Biochemist: The target is the Phhb protein from Scheffersomyces: MSKLLGSKVVLEQLKVINSLGKTNRWSLQPLATNNGSSYLTAKYQLKTFKTTWKFLNEVAKTADELRHHPTIETTYNKIDIKLTTHDEENHVTELDLELAKAIEEIYTTKFDKSAS

The starting binder is a 64-residue minibinder: EPVIDPADDPELAAARLRFELEPDPNPGRSYHEAEARLPDRTVRYRLPLTAPGLRARIEEVVPQ

The two are predicted to dock like this:
Amino acid sequence: MSKLLGSKVVLEQLKVINSLGKTNRWSLQPLATNNGSSYLTAKYQLKTFKTTWKFLNEVAKTADELRHHPTIETTYNKIDIKLTTHDEENHVTELDLELAKAIEEIYTTKFDKSAS
Amino acid sequence: EPVIDPADDPELAAARLRFELEPDPNPGRSYHEAEARLPDRTVRYRLPLTAPGLRARIEEVVPQ
């Protein structure tokens, strides 16, 4: 119970995360159930298939370091990331926010196509 | 059956791939593979996942 975060706390942390890239890409979405479960989600777009997987490999490395693992959907140069804590009945926790922040930092510092 | 590099196959690179990362029970392997069902055949291709100690647990592959 104390591991779960209220939506106000989550949304405030998402504002901090989104400020790293000056975007609104990270959002909190309800799951299709009515039990209050939710996930964090963001979409990324890179330039090429190869660059997309370079980014995904950095994400994978970070997820392993944090021992927290995302669900990823990729189509060529487009990525959809979903984060939730399965052991907390698919509710958002501090680990989800920490991983979301790390992923946004990877993108904005190494992969932001507006800088290349 | 040959294992294809999706960087060389635009149709395969365009396939929608959904997966979850997880610790790899066989961490010594040098590559990861996925399976895509095309209209006329099933193709195995090499995932460009290079992170050590992790694998992709494939949930879905949908050709476009």

Where do they meet?

Structural biologist: The binder's first strand runs alongside the target's strand from T71 to T75. The site also includes a helical face bearing target F49, W53, N57, A60 and D64, and loop residues such as H69 and P70. Every structure and every effect on binding here is computed, not measured.

Biochemist: Should I prioritize L to W at position 17?

Structural biologist: No, predicted binding falls sharply. On the binder's first strand, L17 rests against target W53 and T74 and pairs with T74 through the backbone. The mutant has no reliable docked structure, perhaps because tryptophan is too bulky here.

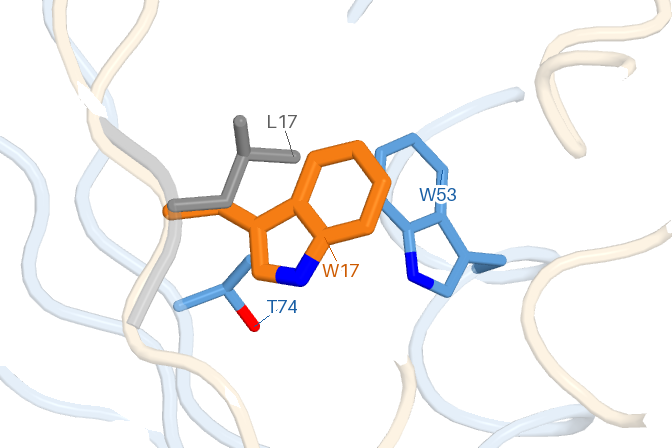
Binder L to W at position 17 near target W53 and T74, with the old side chain gray, the new one orange and target residues blue. Dashes in these pictures mark polar contacts in a single prediction; only those that persist from model to model count as bonds in the text.

Biochemist: Is A to M at position 7 harmful or helpful?

Structural biologist: Neither, in the prediction. This loop alanine grazes target F49, while methionine lies against F49 and K50. The added contact brings no clear benefit, so we keep the starting design.

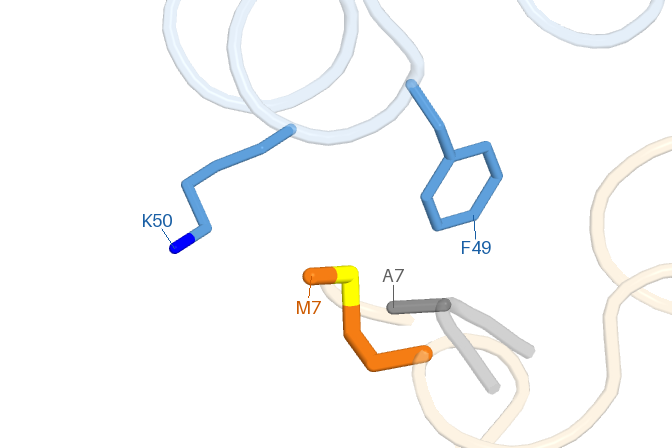
Binder A to M at position 7, with target F49 and K50.

Biochemist: Up, down or flat after R to Y at position 18?

Structural biologist: Predicted binding is down. R18, on the first strand, lies against target T71 and E73 and forms a salt bridge with E73. The tyrosine mutant cannot be placed with confidence, and losing that charge pairing is a plausible cause.

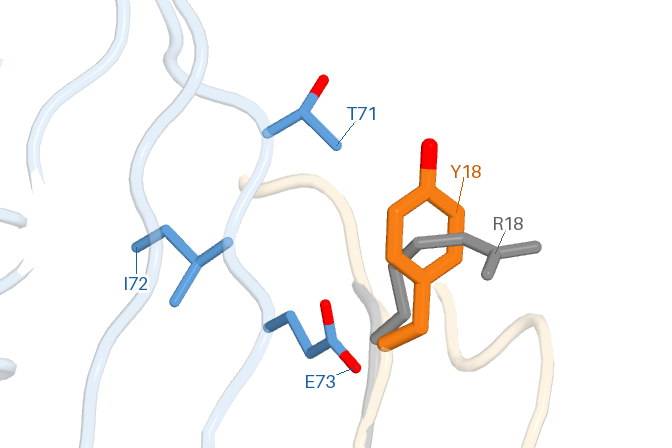
Binder R to Y at position 18, with target T71, I72 and E73.

Biochemist: Does E to A at position 20 deserve priority?

Structural biologist: Not particularly; expected binding is about unchanged. This strand glutamate only brushes target H69, P70 and T71, and alanine only brushes P70. The glutamate apparently contributes little.

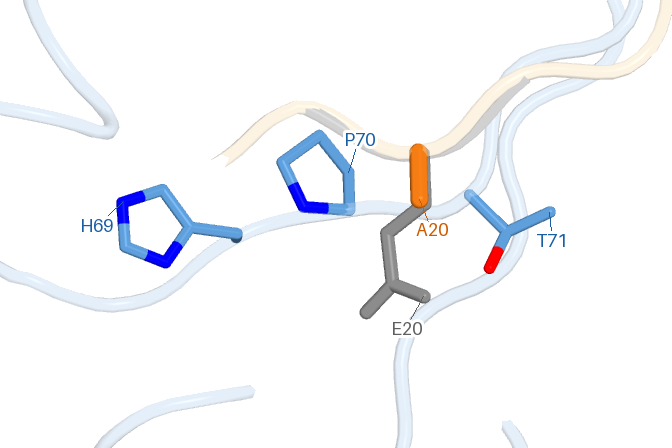
Binder E to A at position 20, with target H69, P70 and T71.

Biochemist: Does E to Q at position 20 help or harm?

Structural biologist: It is predicted to help, and this mutant becomes the current lead. Glutamine turns those faint contacts into hydrogen bonds with target T71 and the backbone of H69 and P70, while binder L21 gains contact with target I72. An amide can donate hydrogen bonds where a carboxylate cannot. Since alanine also removes the charge without benefit, the new bonds are the likelier explanation.

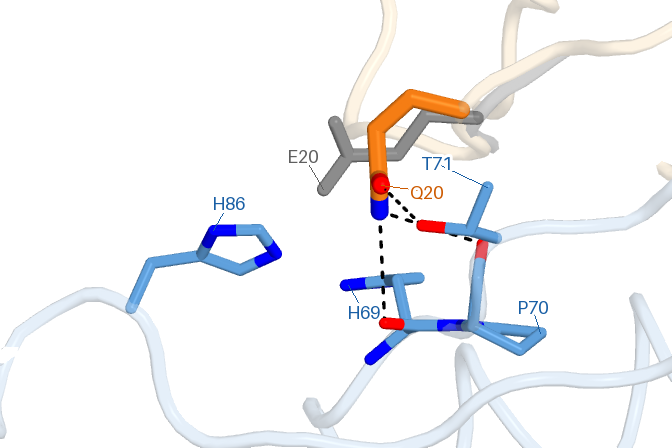
Binder E to Q at position 20, with target H69, P70, T71 and H86.

Biochemist: Which way does binding go with F to L at position 19?

Structural biologist: Far down, by the prediction. F19, on the first strand, touches target W53 and I72. Leucine keeps W53 and the backbone pairing with I72 but loses the packing against I72. Binder R16 also loses its salt bridge to target E73, and binder Q20 its bond to target H69. The larger ring probably helps seat the whole strand.

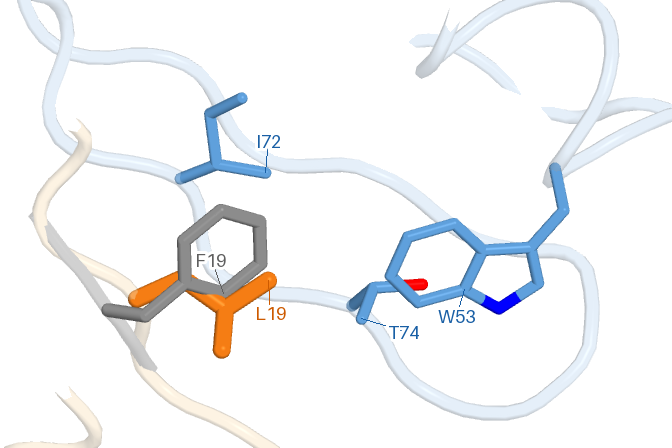
Binder F to L at position 19, with target W53, I72 and T74.

Biochemist: Should I prioritize A to V at position 51?

Structural biologist: There is no particular reason to; computed binding hardly moves. The loop alanine sits against target A60, and valine reaches K61 too, without evident gain.

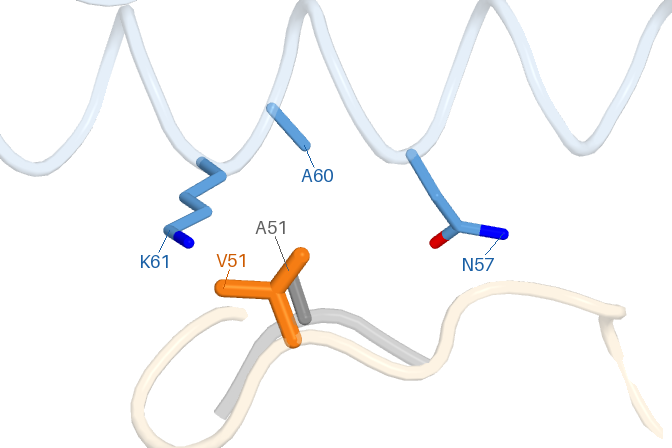
Binder A to V at position 51, with target N57, A60 and K61.

Biochemist: Is P to D at position 52 helpful or harmful?

Structural biologist: Harmful, in the model. The loop proline skims target D64, whereas aspartate makes no lasting contact, and binder Q20 loses its bonds to the backbone of target H69 and P70. The effect may be indirect, through a change in the loop's shape.

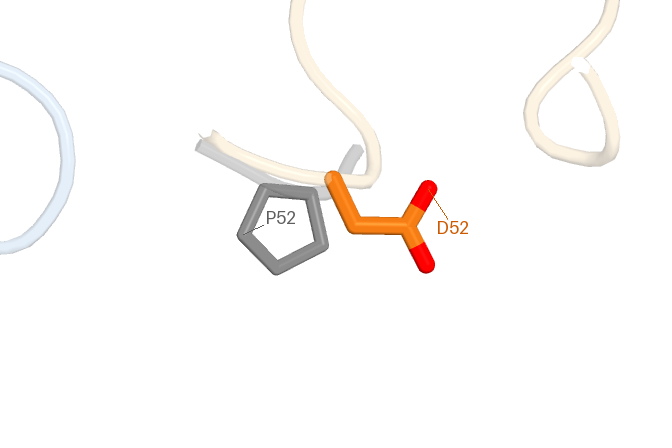
Binder P to D at position 52, with no target residue close enough to draw.

Biochemist: Up, down or flat for E to D at position 33?

Structural biologist: The prediction is flat. Neither side chain, on the binder's second strand, engages the target. The current lead still carries only Q20 as a change.

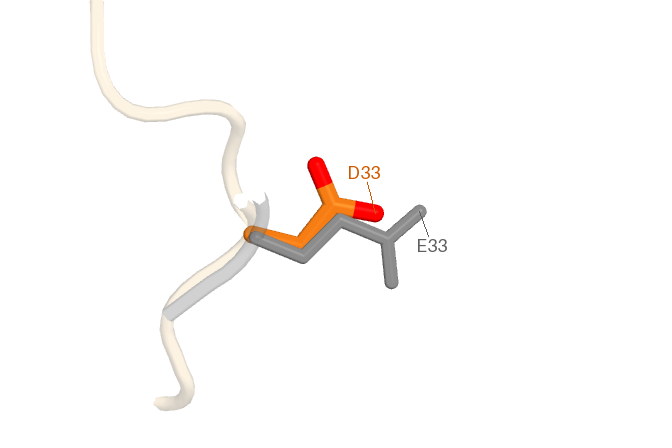
Binder E to D at position 33, with no target residue close enough to draw.

Biochemist: Is A to P at position 14 one to prioritize?

Structural biologist: No, expected binding falls. Both residues lightly touch target T75 and Y76, and binder L54 even gains contact with target H69, so the contacts don't explain it. Proline may strain the binder's first helix, where this position sits.

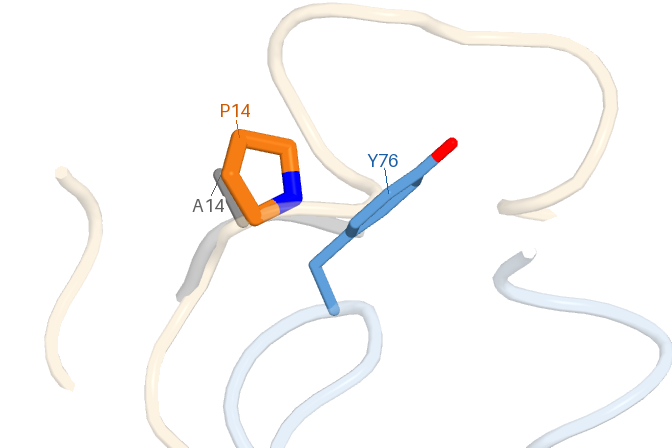
Binder A to P at position 14, with target Y76.

Biochemist: Do A to K at position 15 and L to V at position 47 together harm or help?

Structural biologist: They are predicted to do substantial harm. Loop position 15 stays at the fringe of target T74 and T75, and position 47, on the third strand, still meets target W53. The contacts offer no clear explanation, and neither mutation can be singled out.

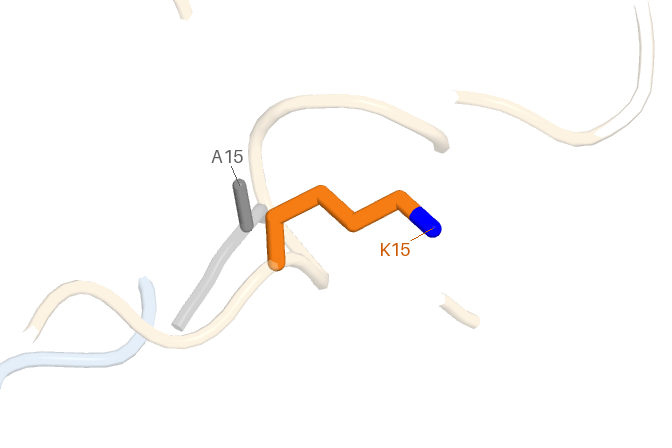
Binder A to K at position 15, with no target residue close enough to draw.

Biochemist: Up, down or flat with H to G at position 32 plus P to D at position 52?

Structural biologist: Predicted binding is up, and both mutations enter the current lead. Position 32, on the second strand, stays clear of the target, while position 52 trades a faint touch on target D64 for one on N57. Binder P6 moves from target F49 to W53, and binder A7 gains target K50 and W53, although binder A13 and Q20 lose hydrogen bonds to target Y76 and H69, respectively. D52 alone is unfavorable, so the gain may come from the glycine or from the combination reseating the binder.

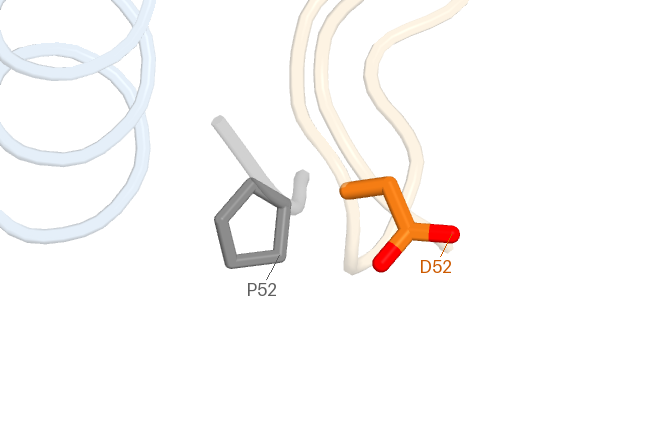
Binder P to D at position 52, with the old binder laid onto the new pose and no target residue close enough to draw.

Biochemist: Should I prioritize Q to R at position 20?

Structural biologist: Not especially; modelled binding is much the same. In the current lead, Q20 hydrogen-bonds to target T71 and H86. Arginine gives up T71 but bonds to H86 and lies against it. Either long hydrogen-bond donor seems to serve, and glutamine stays.

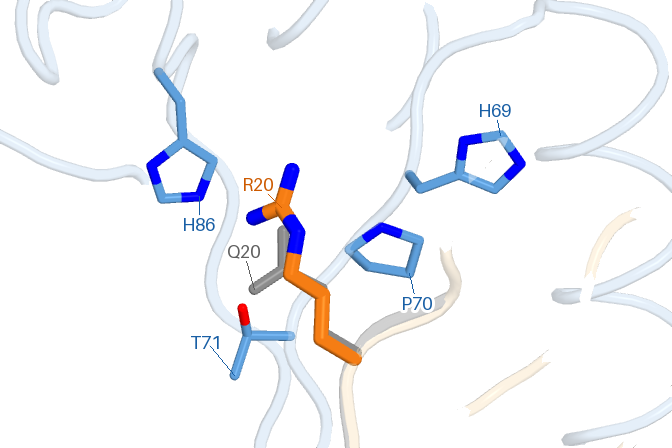
Binder Q to R at position 20, with target H69, P70, T71 and H86.

Biochemist: Are A to M at position 15 and L to F at position 21 jointly helpful or harmful?

Structural biologist: Harmful, as computed. Position 15 remains marginal. On the first strand, F21 keeps leucine's contacts with target A60, H69 and P70 and adds I72, but loses the backbone bond to P70. Binder L17 also leaves target W53. The ring may displace the strand, though the methionine could share the blame.

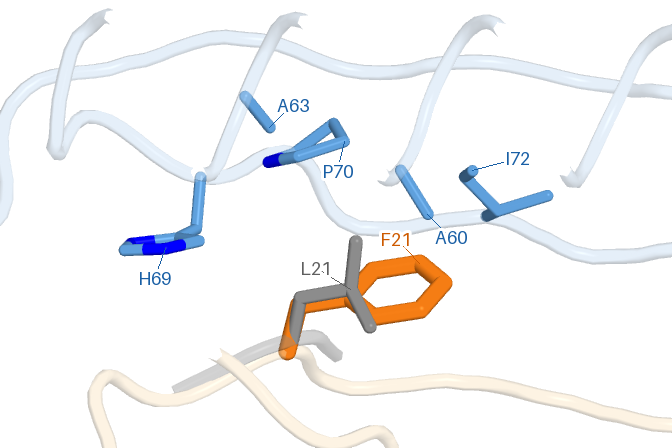
Binder L to F at position 21, with target A60, A63, H69, P70 and I72.

Biochemist: Where does binding go after L to V at position 12?

Structural biologist: Steeply down, in the prediction. This helix leucine only grazes target F49. Valine loses that touch, and binder A13 comes away from target Y76. Valine suits helices less well, so it may unsettle this segment.

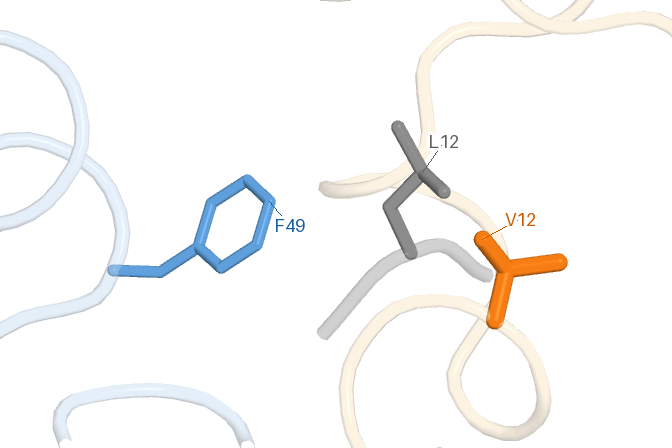
Binder L to V at position 12, with target F49.

Biochemist: On the current lead, should I prioritize A to V at position 51?

Structural biologist: No, predicted binding falls. Alanine now has no persistent target contact, while valine reaches target A60 and K61. Binder A13 regains its backbone bond to target Y76, but binder P6 and A7 leave target W53, and A7 trades target K50 for F49. The exchange appears to be a poor one.

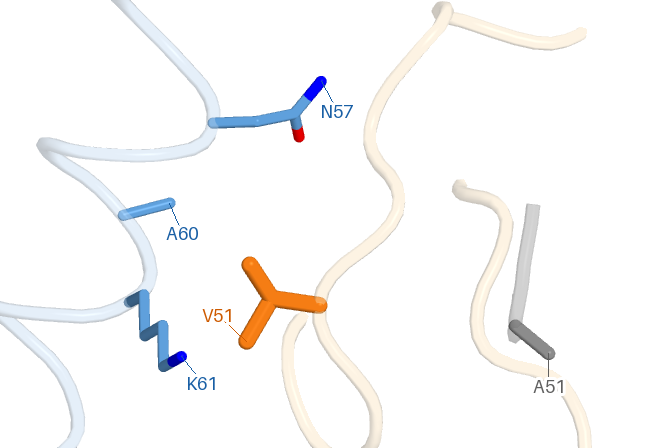
Binder A to V at position 51 near target N57, A60 and K61, with the old binder laid onto the new pose.

Biochemist: Is L to K at position 17 with L to I at position 54 harmful or helpful?

Structural biologist: Very harmful, the model suggests. Both leucines lie against target W53; L54, in a loop, also meets target A60 and bonds to N57 through its backbone. The mutant yields no dependable complex. Charge at a hydrophobic contact or altered branching could each be responsible.

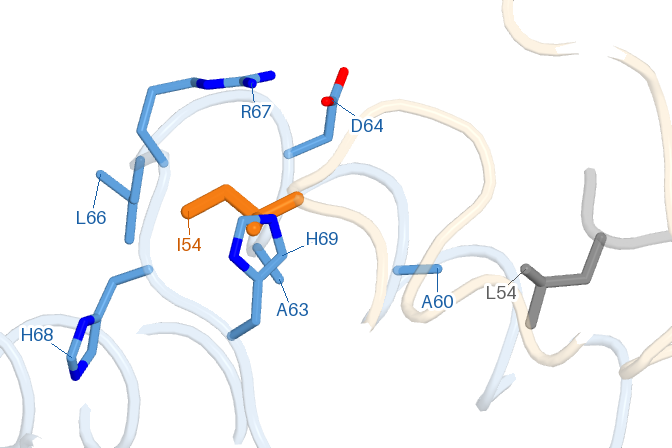
Binder L to I at position 54 near target A60, A63, D64 and L66 to H69, with the mutant laid onto the earlier design's pose.

Biochemist: Up, down or flat for E to D at position 33 on the current lead?

Structural biologist: Up, in the prediction, so D33 is carried forward. Neither residue contacts the target, yet binder Q20 gains a bond to the backbone of target P70 and packing against T71, and binder D24 gains a backbone bond to target R67. Binder A7 loses target W53. This mutation is neutral before G32 and D52 are present, so its effect is probably indirect and dependent on them.

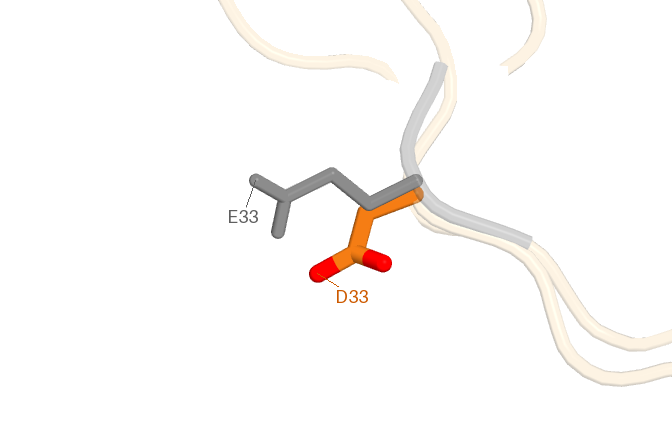
Binder E to D at position 33, with no target residue close enough to draw.

Biochemist: With D33 in place, does A to V at position 51 merit priority?

Structural biologist: No, expected binding drops sharply. Alanine just brushes target K61, whereas valine presses against N57, A60 and K61, and the binder shifts. Binder P6 and L17 both lose target W53. Valine adds local contact in every background without helping, and may push the later designs off their preferred position.

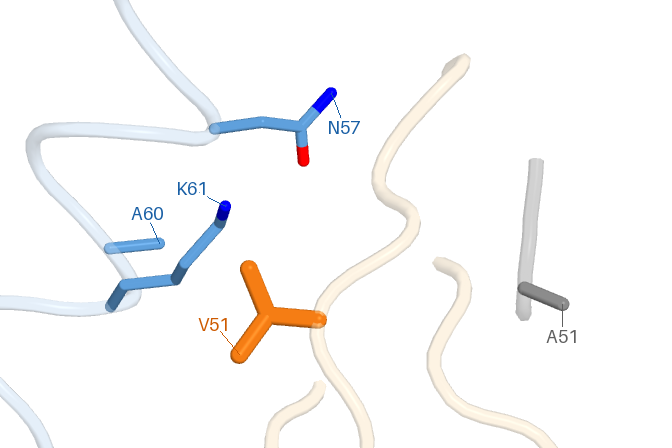
Binder A to V at position 51 near target N57, A60 and K61, with the old binder laid onto the new pose.

Biochemist: Which design comes out best overall?

Structural biologist: The one carrying Q20, G32, D33 and D52, with a confidently modelled interface and far better predicted binding than the start: EPVIDPADDPELAAARLRFQLEPDPNPGRSYGDAEARLPDRTVRYRLPLTADGLRARIEEVVPQ

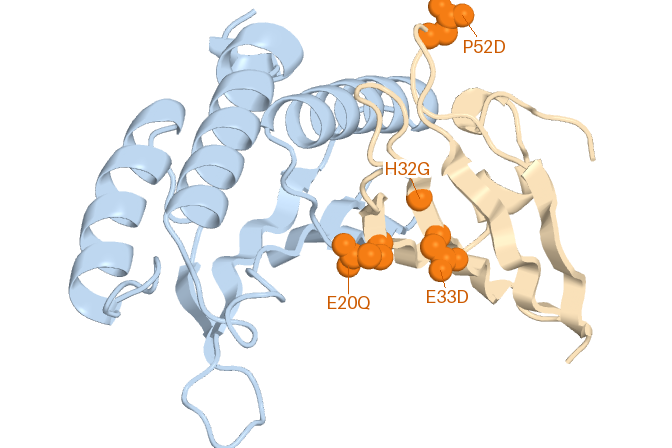
The whole final complex, with the target pale blue, the binder pale orange and side chains that differ from the start as orange spheres.

Biochemist: So what does this target want from a binder?

Structural biologist: The predictions favor a strand whose backbone pairs with target P70, I72 and T74. Along that binder strand, they favor leucine at 17 against target W53, phenylalanine at 19 against target I72, and a hydrogen-bond donor such as glutamine at 20. Arginines at 16 and 18 complement target E73.

Around the strand, the best design sets nonpolar P6, A13, L21, L49 and L54 against the target's helical face and nearby loops, while binder D24, G28 and S30 supply hydrogen bonds around target D64, R67 and H69. Keep binder L12, and keep G32, D33 and D52 together, since their benefit seems to depend on context.

The predictions argue against tryptophan at binder position 17, tyrosine at 18, leucine at 19, proline at 14, and valine at 12 or 51. Extra local contact is not enough, especially when it comes at the cost of the strand pairing or the cover over target W53.